The target is 30S ribosomal protein S6 from Fungi incertae sedis.

Target sequence: MPFYELVCISRARLSEPNLADLLRKTATQVMERGGVVRGFENMGEQALPYRMKRHQTYHSEGRYWLMHFDANPNTLTTMDAKLRVDPRVIRHTFIKLGSKLEDVVARPDKT

Starting nanobody (VHH) binder, numbered sequentially along the chain: DVQLQASGGGSVQAGGSLRLSCVASQNISRFNLMGWYRQVPGSQRERVALIGNDGTSYAGSVEGRFTISRDNAKNSIYLQMNNLKPEDSAVYYCRAGDDPSYWGQGTQVTVSS

A model of the two together, with the target as the first chain:
């Protein structure tokens, strides 16, 4: 099972419960499909390097956060679709940190 | 297309310091996120440090020993690594961008006890 990093920029000034809901729903999509969430990291609110238009709104700042997770590539397709339509999400990117060969070498019973 | 050139690796004894540099071929102020990752042969890549416009993130294993910084005027990011341990030995890669994402070719860090 490949290892990924999700980099996500959410709307600035989301309430804590609203941001927590987004993180929880994203993690649930991984776990419902047999994946493993390794953790989250909050990088705080930051100015964006350029003004971004998303969901008919311009943004100049956002909330950066990360999720590290193991999932099949098909799970990414579902996650991508959900994140694209969520009005709280300005941008998201998946970065592959490990391959299927690394999963075979590591053997599933070691995770 | 963006090219990233990582440098500054080498061999040091435990407790020593190294400073890694990553120079981009384009203006780095355009990137949302840049950072350093490391990999030991046969293992997955591990996030070491990330820097956005003004926010940073570090892996717990480098707790206060490593400092990431960026210098937009030099199109560079840096990783100051202090109090190095043998478990820090790896190839260190820099990354920039989010879609697309660009990787440097890596620089070897070897820490001997």
């Amino acid at each position: 099972m490949p290892f990924y990093e999700l980099v996500c920029i959410s709307r600035a000034r989301l309430s804590e419960p609203n941001l927590a809901d987004l993180l929880r729903k994203t993690a649930t999509q991984v776990m419902e499909r047999g994946g493993v969430v390794r953790g989250f990291e909050n990088m705080g609110e930051q100015a964006l390097p350029y003004r971004m238009k998303r969901h008919q709104t311009y943004h100049s700042e956002g909330r950066y956060w990360l999720m590290h997770f193991d999932a099949n590539p098909n799970t990414l397709t579902t996650m991508d679709a959900k994140l694209r339509v969520d009005p709280r999400v300005i941008r998201h990117t998946f970065i592959k940190l490990g391959s299927k060969l690394e999963d075979v070498v590591a053997r599933p019973d070691k995770t | 297309d963006v090219q990233l050139q990582a440098s500054g690796g080498g061999s040091v004894q435990a407790g020593g310091s190294l400073r890694l540099s990553c120079v981009a071929s384009q203006n780095i102020s355009r990137f949302n996120l840049m950072g350093w990752y490391r990999q030991v042969p046969g293992s997955q890549r591990e996030r070491v440090a990330l820097i956005g416009n003004d926010g940073t993130s570090y892996a717990g294993s480098v707790e206060g020993r490593f400092t990431i910084s960026r210098d937009n005027a030099k199109n560079s990011i840096y990783l100051q690594m202090n109090n190095l341990k043998p478990e820090d030995s790896a190839v260190y890669y820099c990354r920039a961008g989010d879609d697309p994402s660009y990787w440097g070719q890596g620089t070897q860090v070897t820490v001997s006890s």

All structures and outcomes below are computational predictions that have not been checked by experiment.

The binder substitution L50F, in CDR2, gives a much lower predicted affinity than the starting design, which remains the parent. L50 rests against the hydrophobic target residues M43 and L66. The variant cannot be placed reliably on the target, so its contacts are unknown, but a rigid aromatic ring may be too large for the space that leucine fills.

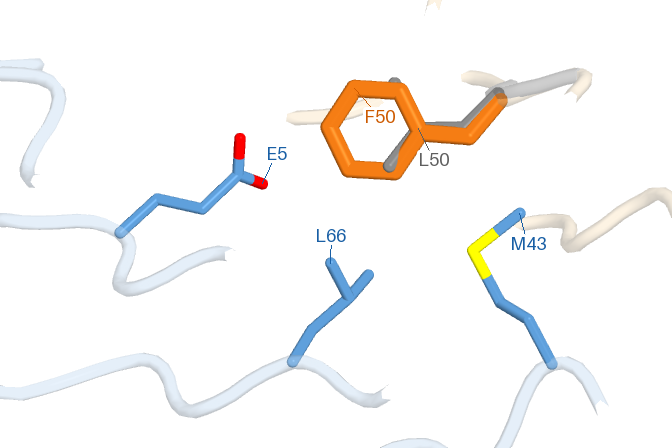
L50F laid onto the parent's pose, with the old side chain in gray, the new one in orange and target E5, M43 and L66 in blue. Dashes in these pictures mark polar contacts in a single prediction; the text follows the consensus of the predictions, so the two can differ.

N32L/D54R/D98S, with a substitution in each CDR, is inferior to the parent by the score. L32 lies against target I9, P49 and Y64, as the asparagine does, and R54 adds a hydrogen bond from its backbone to target Q46. S98 retains the contacts with target T93 but, being uncharged, loses the salt bridge to target R91. Binder W103 also leaves target I95. The loss cannot be assigned to any one substitution.

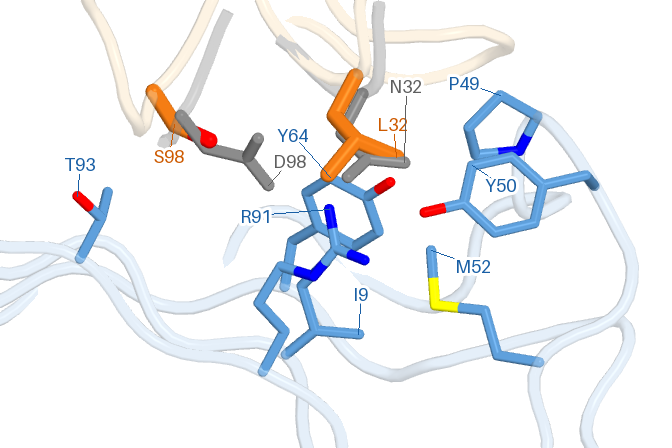
N32L and D98S, with target I9, P49, Y64, R91 and T93.

G55W/D98E is predicted to be damaging. In CDR2, the backbone hydrogen bond from G55 to target Q46 gives way to tryptophan packing against target M43 and Q46. In CDR3, E98 reaches target V7 and I9 but no longer pairs with R91, so conserving the charge does not conserve the salt bridge. The binder shifts, and its CDR1 loses packing against target I9, P49 and Y64, which may outweigh the new contacts.

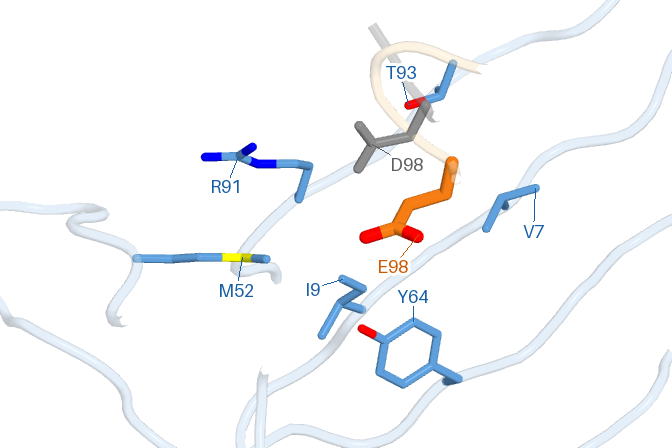
D98E, with target V7, I9, R91 and T93.

Predicted affinity is far lower with R95S, in CDR3. The parent's arginine forms a salt bridge with target E5 and lies against target I95. Serine has neither the charge nor the reach to do the same, a likely reason why no dependable binding mode emerges.

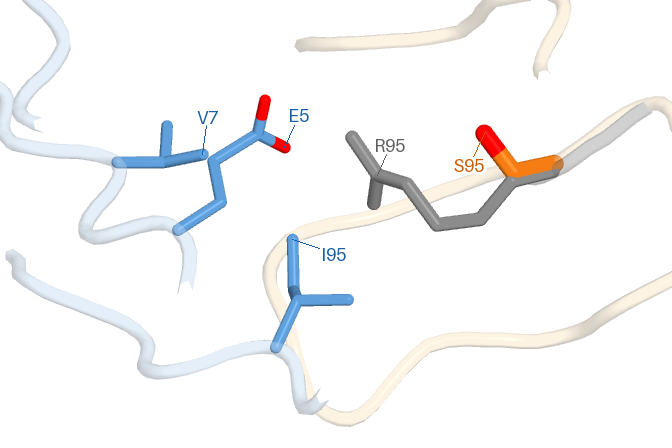
R95S superimposed on the parent's pose, with target E5, V7 and I95.

The variant S29N/S101G is inferior by the score. Position 29, in CDR1, only grazes target P49 with either side chain, and glycine at position 101, in CDR3, removes a marginal contact with target I95. These small differences do not explain the result.

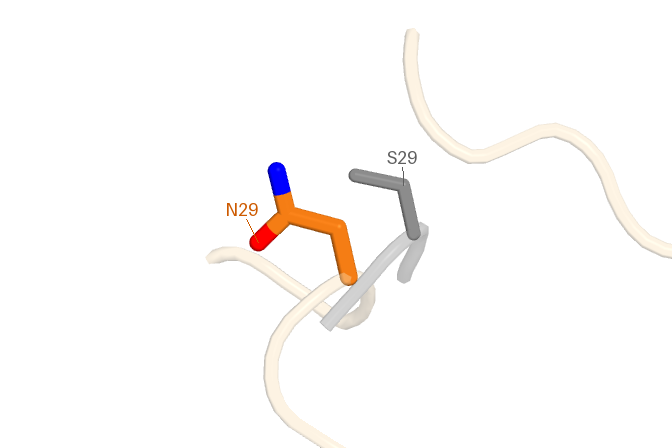
S29N, with no target residue near enough to be drawn.

R95I is predicted to be severely damaging, and the model finds no convincing placement for it. Isoleucine could in principle offer hydrophobic contact to target I95, but it cannot pair with target E5. With both a small polar residue and a hydrophobic one faring badly, the position appears to need the long, positively charged side chain of arginine.

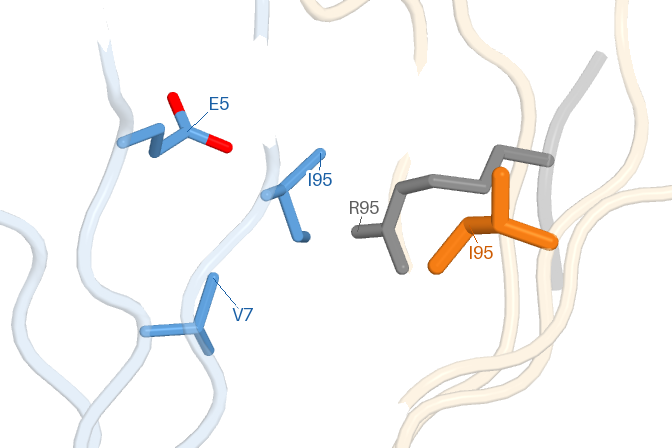
R95I, with target E5, V7 and I95.

G52H/S57D/D99Q has a much lower predicted affinity than the parent. Before substitution, G52 in CDR2 and D99 in CDR3 make only faint contact, whereas S57 in CDR2 hydrogen-bonds to target E41 and touches M43. The variant's own geometry is uncertain. Aspartate may be repelled by target E41, and histidine may crowd target M43 and Q46, but neither effect is isolated.

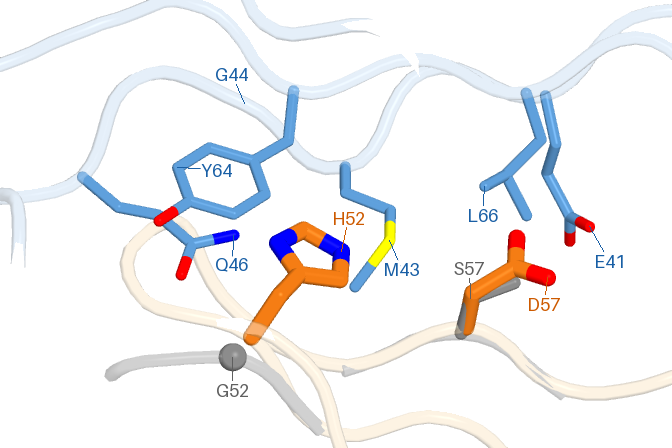
S57D and G52H laid onto the parent's pose, with target E41, M43, Q46 and Y64.

D98S alone is predicted to be tolerated, with no appreciable gain, and the parent is retained. Serine gives up the bonds to target R91 and T93 and touches V7 instead. Meanwhile, binder N32 moves from target I9 and P49 to hydrogen bonds with Q46 and A47, and binder L33 exchanges target Y64 for L66. The salt bridge at position 98 thus seems dispensable, perhaps because the rearranged CDR1 compensates.

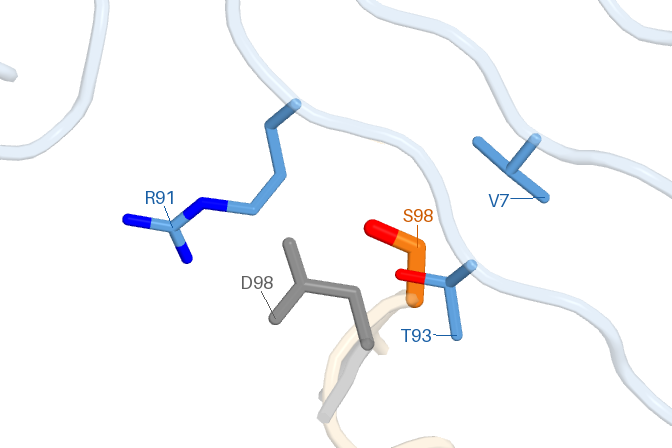
D98S, with target V7, R91 and T93.

For D54N/S57G/D99E, predicted affinity is lower. N54 gains a hydrogen bond to the backbone of target E45, and E99 gains a salt bridge to target R91. However, G57 has no side chain to bond with target E41 or pack against M43, and binder N32, L33 and W103 lose contact with target I9, V7 and I95, respectively. The new polar interactions apparently do not make up for these losses.

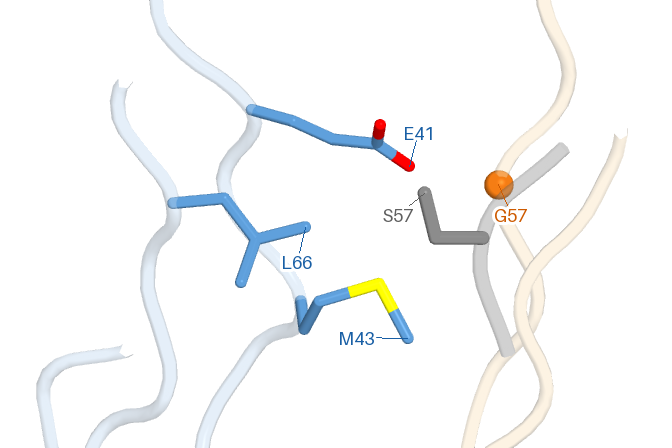
S57G, with target E41, M43 and L66.

The CDR2 pair N53L/Y58R is predicted to be damaging. N53 hydrogen-bonds to target Q46 and to the backbone of A47, whereas leucine, which has no polar side-chain group, only brushes this region. R58 settles against target E41 and M43 without forming a salt bridge, and binder S57 loses its contacts with the same residues. Either disruption could account for the outcome.

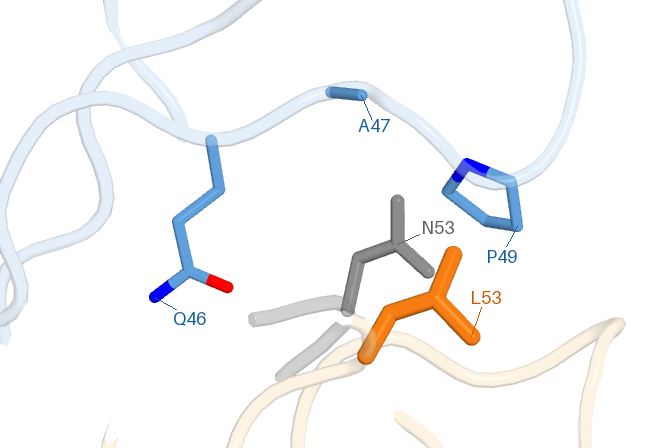
N53L, with target Q46, A47 and P49.

D54N on its own is superior by the score and becomes the parent. The aspartate scarcely reaches target Q46, while the asparagine hydrogen-bonds to the backbone of target E45. An amide can donate a hydrogen bond and brings no negative charge toward this acidic residue, which may explain the gain. Binder N32 also turns from target I9 and P49 to bond with Q46 and A47, and binder L33 leaves target Y64. The result suggests that the deficit of D54N/S57G/D99E involves one or both of the other substitutions.

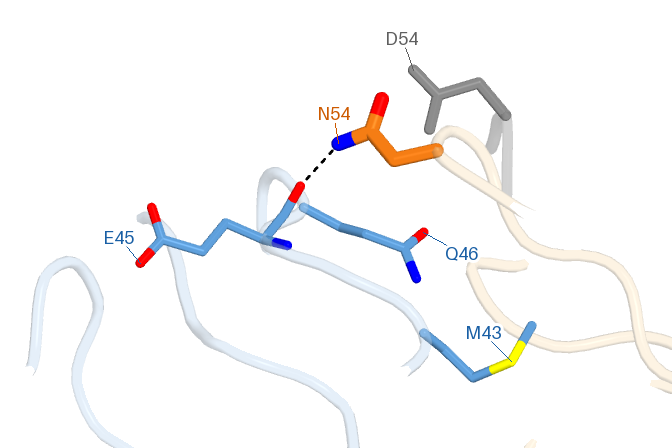
D54N, with the earlier binder laid onto the new pose beside target M43, E45 and Q46.

Against this new parent, G52N/N53S/D98Q has a lower predicted affinity. N52 packs against target M43 and Q46, and S53 keeps a side-chain hydrogen bond to Q46 but not the backbone one. Q98 trades the salt bridge with target R91 for hydrogen bonds and packing around target V7, I9 and T93. Binder S57 regains its bond to target E41, but N32 loses its bonds to target Q46 and A47, and L33 leaves target L66. Local gains may therefore be offset in CDR1.

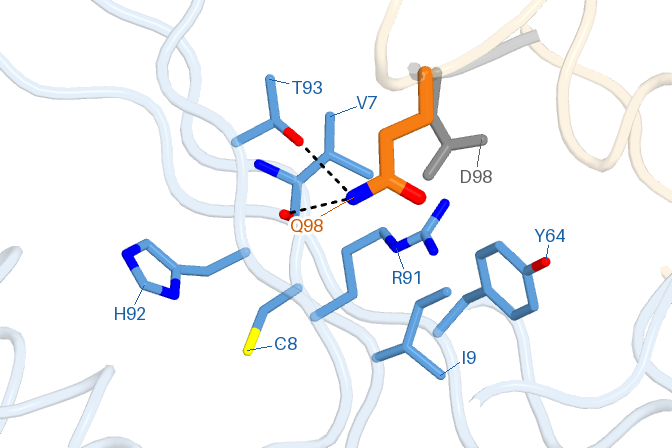
D98Q, with target V7, I9, R91 and T93.

L33Y/N53P/D99S is greatly inferior by the score, and its position on the target cannot be predicted with confidence. In the parent, L33 of CDR1 sits among target V7, M43 and L66, N53 bonds to target Q46, and D99 touches target T93. Tyrosine may be too bulky for that hydrophobic patch, and proline removes hydrogen-bond donors while constraining CDR2. The separate contributions are unresolved.

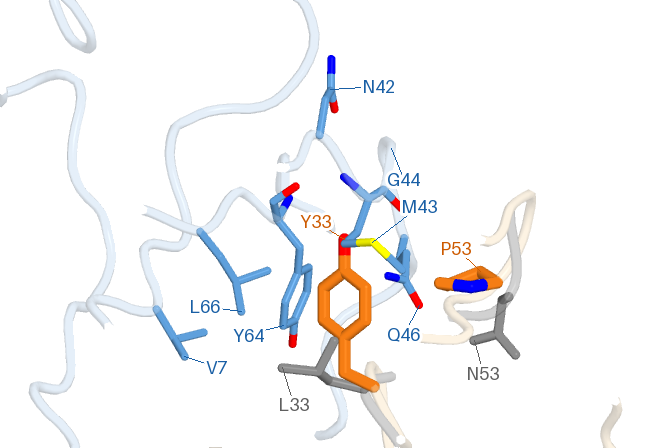
L33Y and N53P superimposed on the parent's pose, with target V7, M43, Q46, Y64 and L66.

N53Q/D98L leaves predicted affinity essentially unchanged and is not carried forward. Q53 keeps only the backbone hydrogen bond to target Q46. L98 loses the salt bridge to target R91 but covers V7, I9 and T93, and its backbone bonds to T93. Binder CDR1 returns from target Q46 and A47 to I9, P49 and Y64. Nonpolar packing at position 98 may stand in for the charge pair.

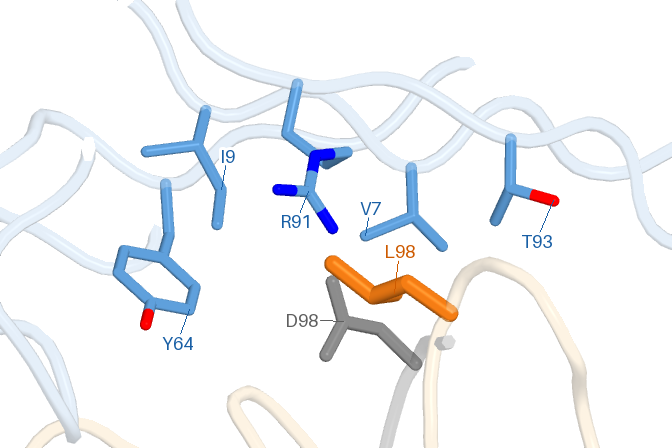
D98L, with target V7, I9, R91 and T93.

N32L/S57N is predicted to be advantageous, and both substitutions join D54N in the parent. L32 gives up the hydrogen bonds to target Q46 and A47 and nestles among target I9, P49, M52 and R91, a largely nonpolar setting suited to leucine, while its backbone bonds to target Y64. N57 hydrogen-bonds to target E41 and reaches M43, where the preceding parent's serine only rests against E41. The binder shifts, with N53 now bonding to target A47 and N54 to target Q46 in place of E45. Because N32L also occurs in the inferior N32L/D54R/D98S, the gain can be credited only to the pair.

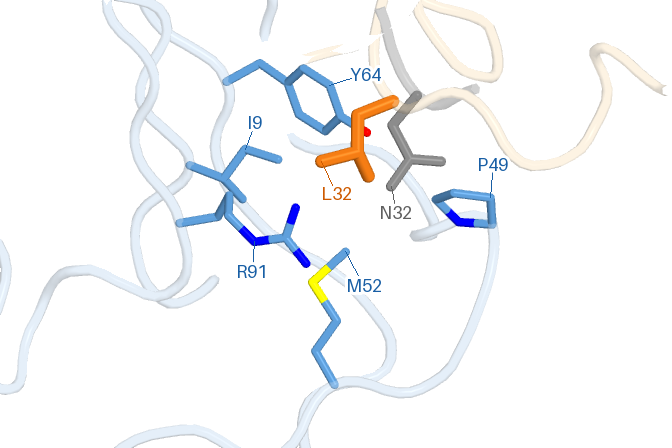
N32L, with the earlier binder laid onto the new pose beside target I9, P49, M52, Y64 and R91.

The CDR1 substitution M34L is equivalent to the parent by the score and is not adopted. Neither side chain makes lasting contact with the target, consistent with a neutral exchange of similar hydrophobic residues. The hydrogen bond from binder N53 to target A47 disappears at no evident cost.

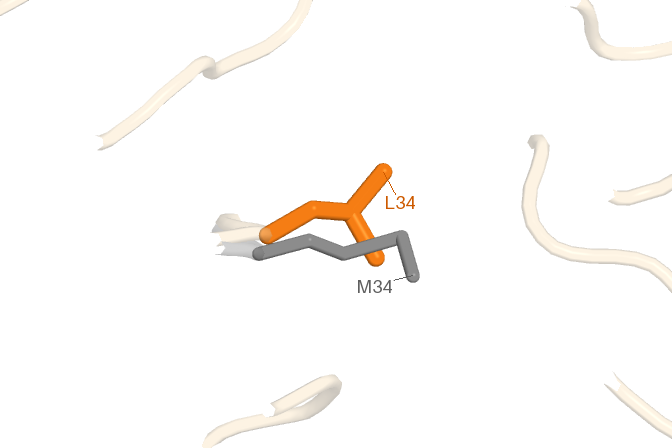
M34L, with no target residue close enough to be shown.

With F31M/G52A/S101P, predicted affinity is higher, and all three substitutions are kept. M31, like the phenylalanine, only skims target P49. The methyl group of A52 packs against target Q46 and Y64, and P101 turns a glancing contact with target I95 into steady packing. Binder R30 gains contact with target Y50, while N53 loses its backbone bond to target Q46. Alanine and proline may fill small gaps and stiffen their loops, although neither is tested alone.

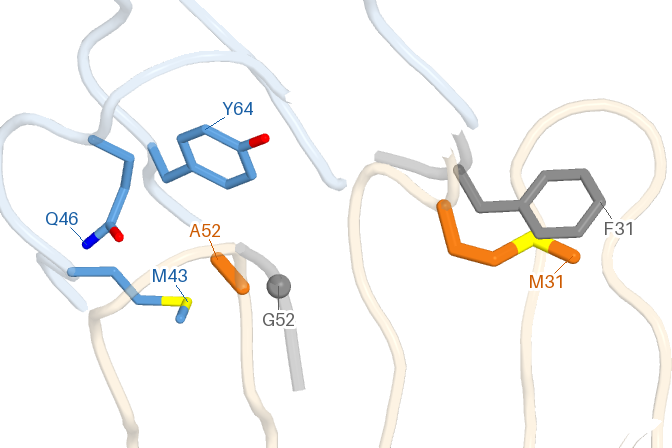
G52A and F31M, with target M43, Q46 and Y64.

The best design overall carries F31M/N32L/G52A/D54N/S57N/S101P. It is far superior to the starting design by the score, and its interface is predicted with confidence.

Final sequence: DVQLQASGGGSVQAGGSLRLSCVASQNISRMLLMGWYRQVPGSQRERVALIANNGTNYAGSVEGRFTISRDNAKNSIYLQMNNLKPEDSAVYYCRAGDDPPYWGQGTQVTVSS

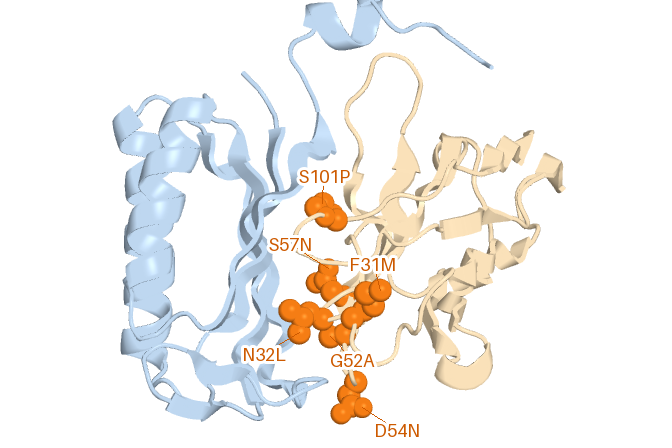
The whole final complex, with the target in pale blue, the binder in pale orange and the side chains that differ from the start as orange spheres.

The predictions favor a binder that covers the target's strands with compact hydrophobic side chains and pairs with the acidic residues there. The clearest preferences are for arginine at binder position 95, against target E5 and I95, and for leucine over phenylalanine at position 50, against target M43 and L66. Binder L33 extends this hydrophobic contact to target V7 and Y64. The framework also contributes, although it is never varied: Y37 bonds to target E5, Q44 to target R38, R45 to the backbone of target L97 and R47 to target E41, while W103 covers target I95 and L97.

Around this core, the predictions favor neutral hydrogen-bonding residues in CDR2, with binder N53 and N54 facing target E45 to A47 and N57 facing target E41. They also favor modest nonpolar additions in binder L32, A52 and P101. Of the adopted substitutions, only D54N is shown to help by itself. Binder position 98 is more permissive and can lose its charge without penalty.

The changes to avoid are serine or isoleucine in place of binder R95 and an aromatic ring at position 50. On the weaker evidence of combined substitutions, the predictions also disfavor tyrosine at 33, histidine or asparagine at 52, leucine or proline at 53, tryptophan at 55, and aspartate or glycine at 57.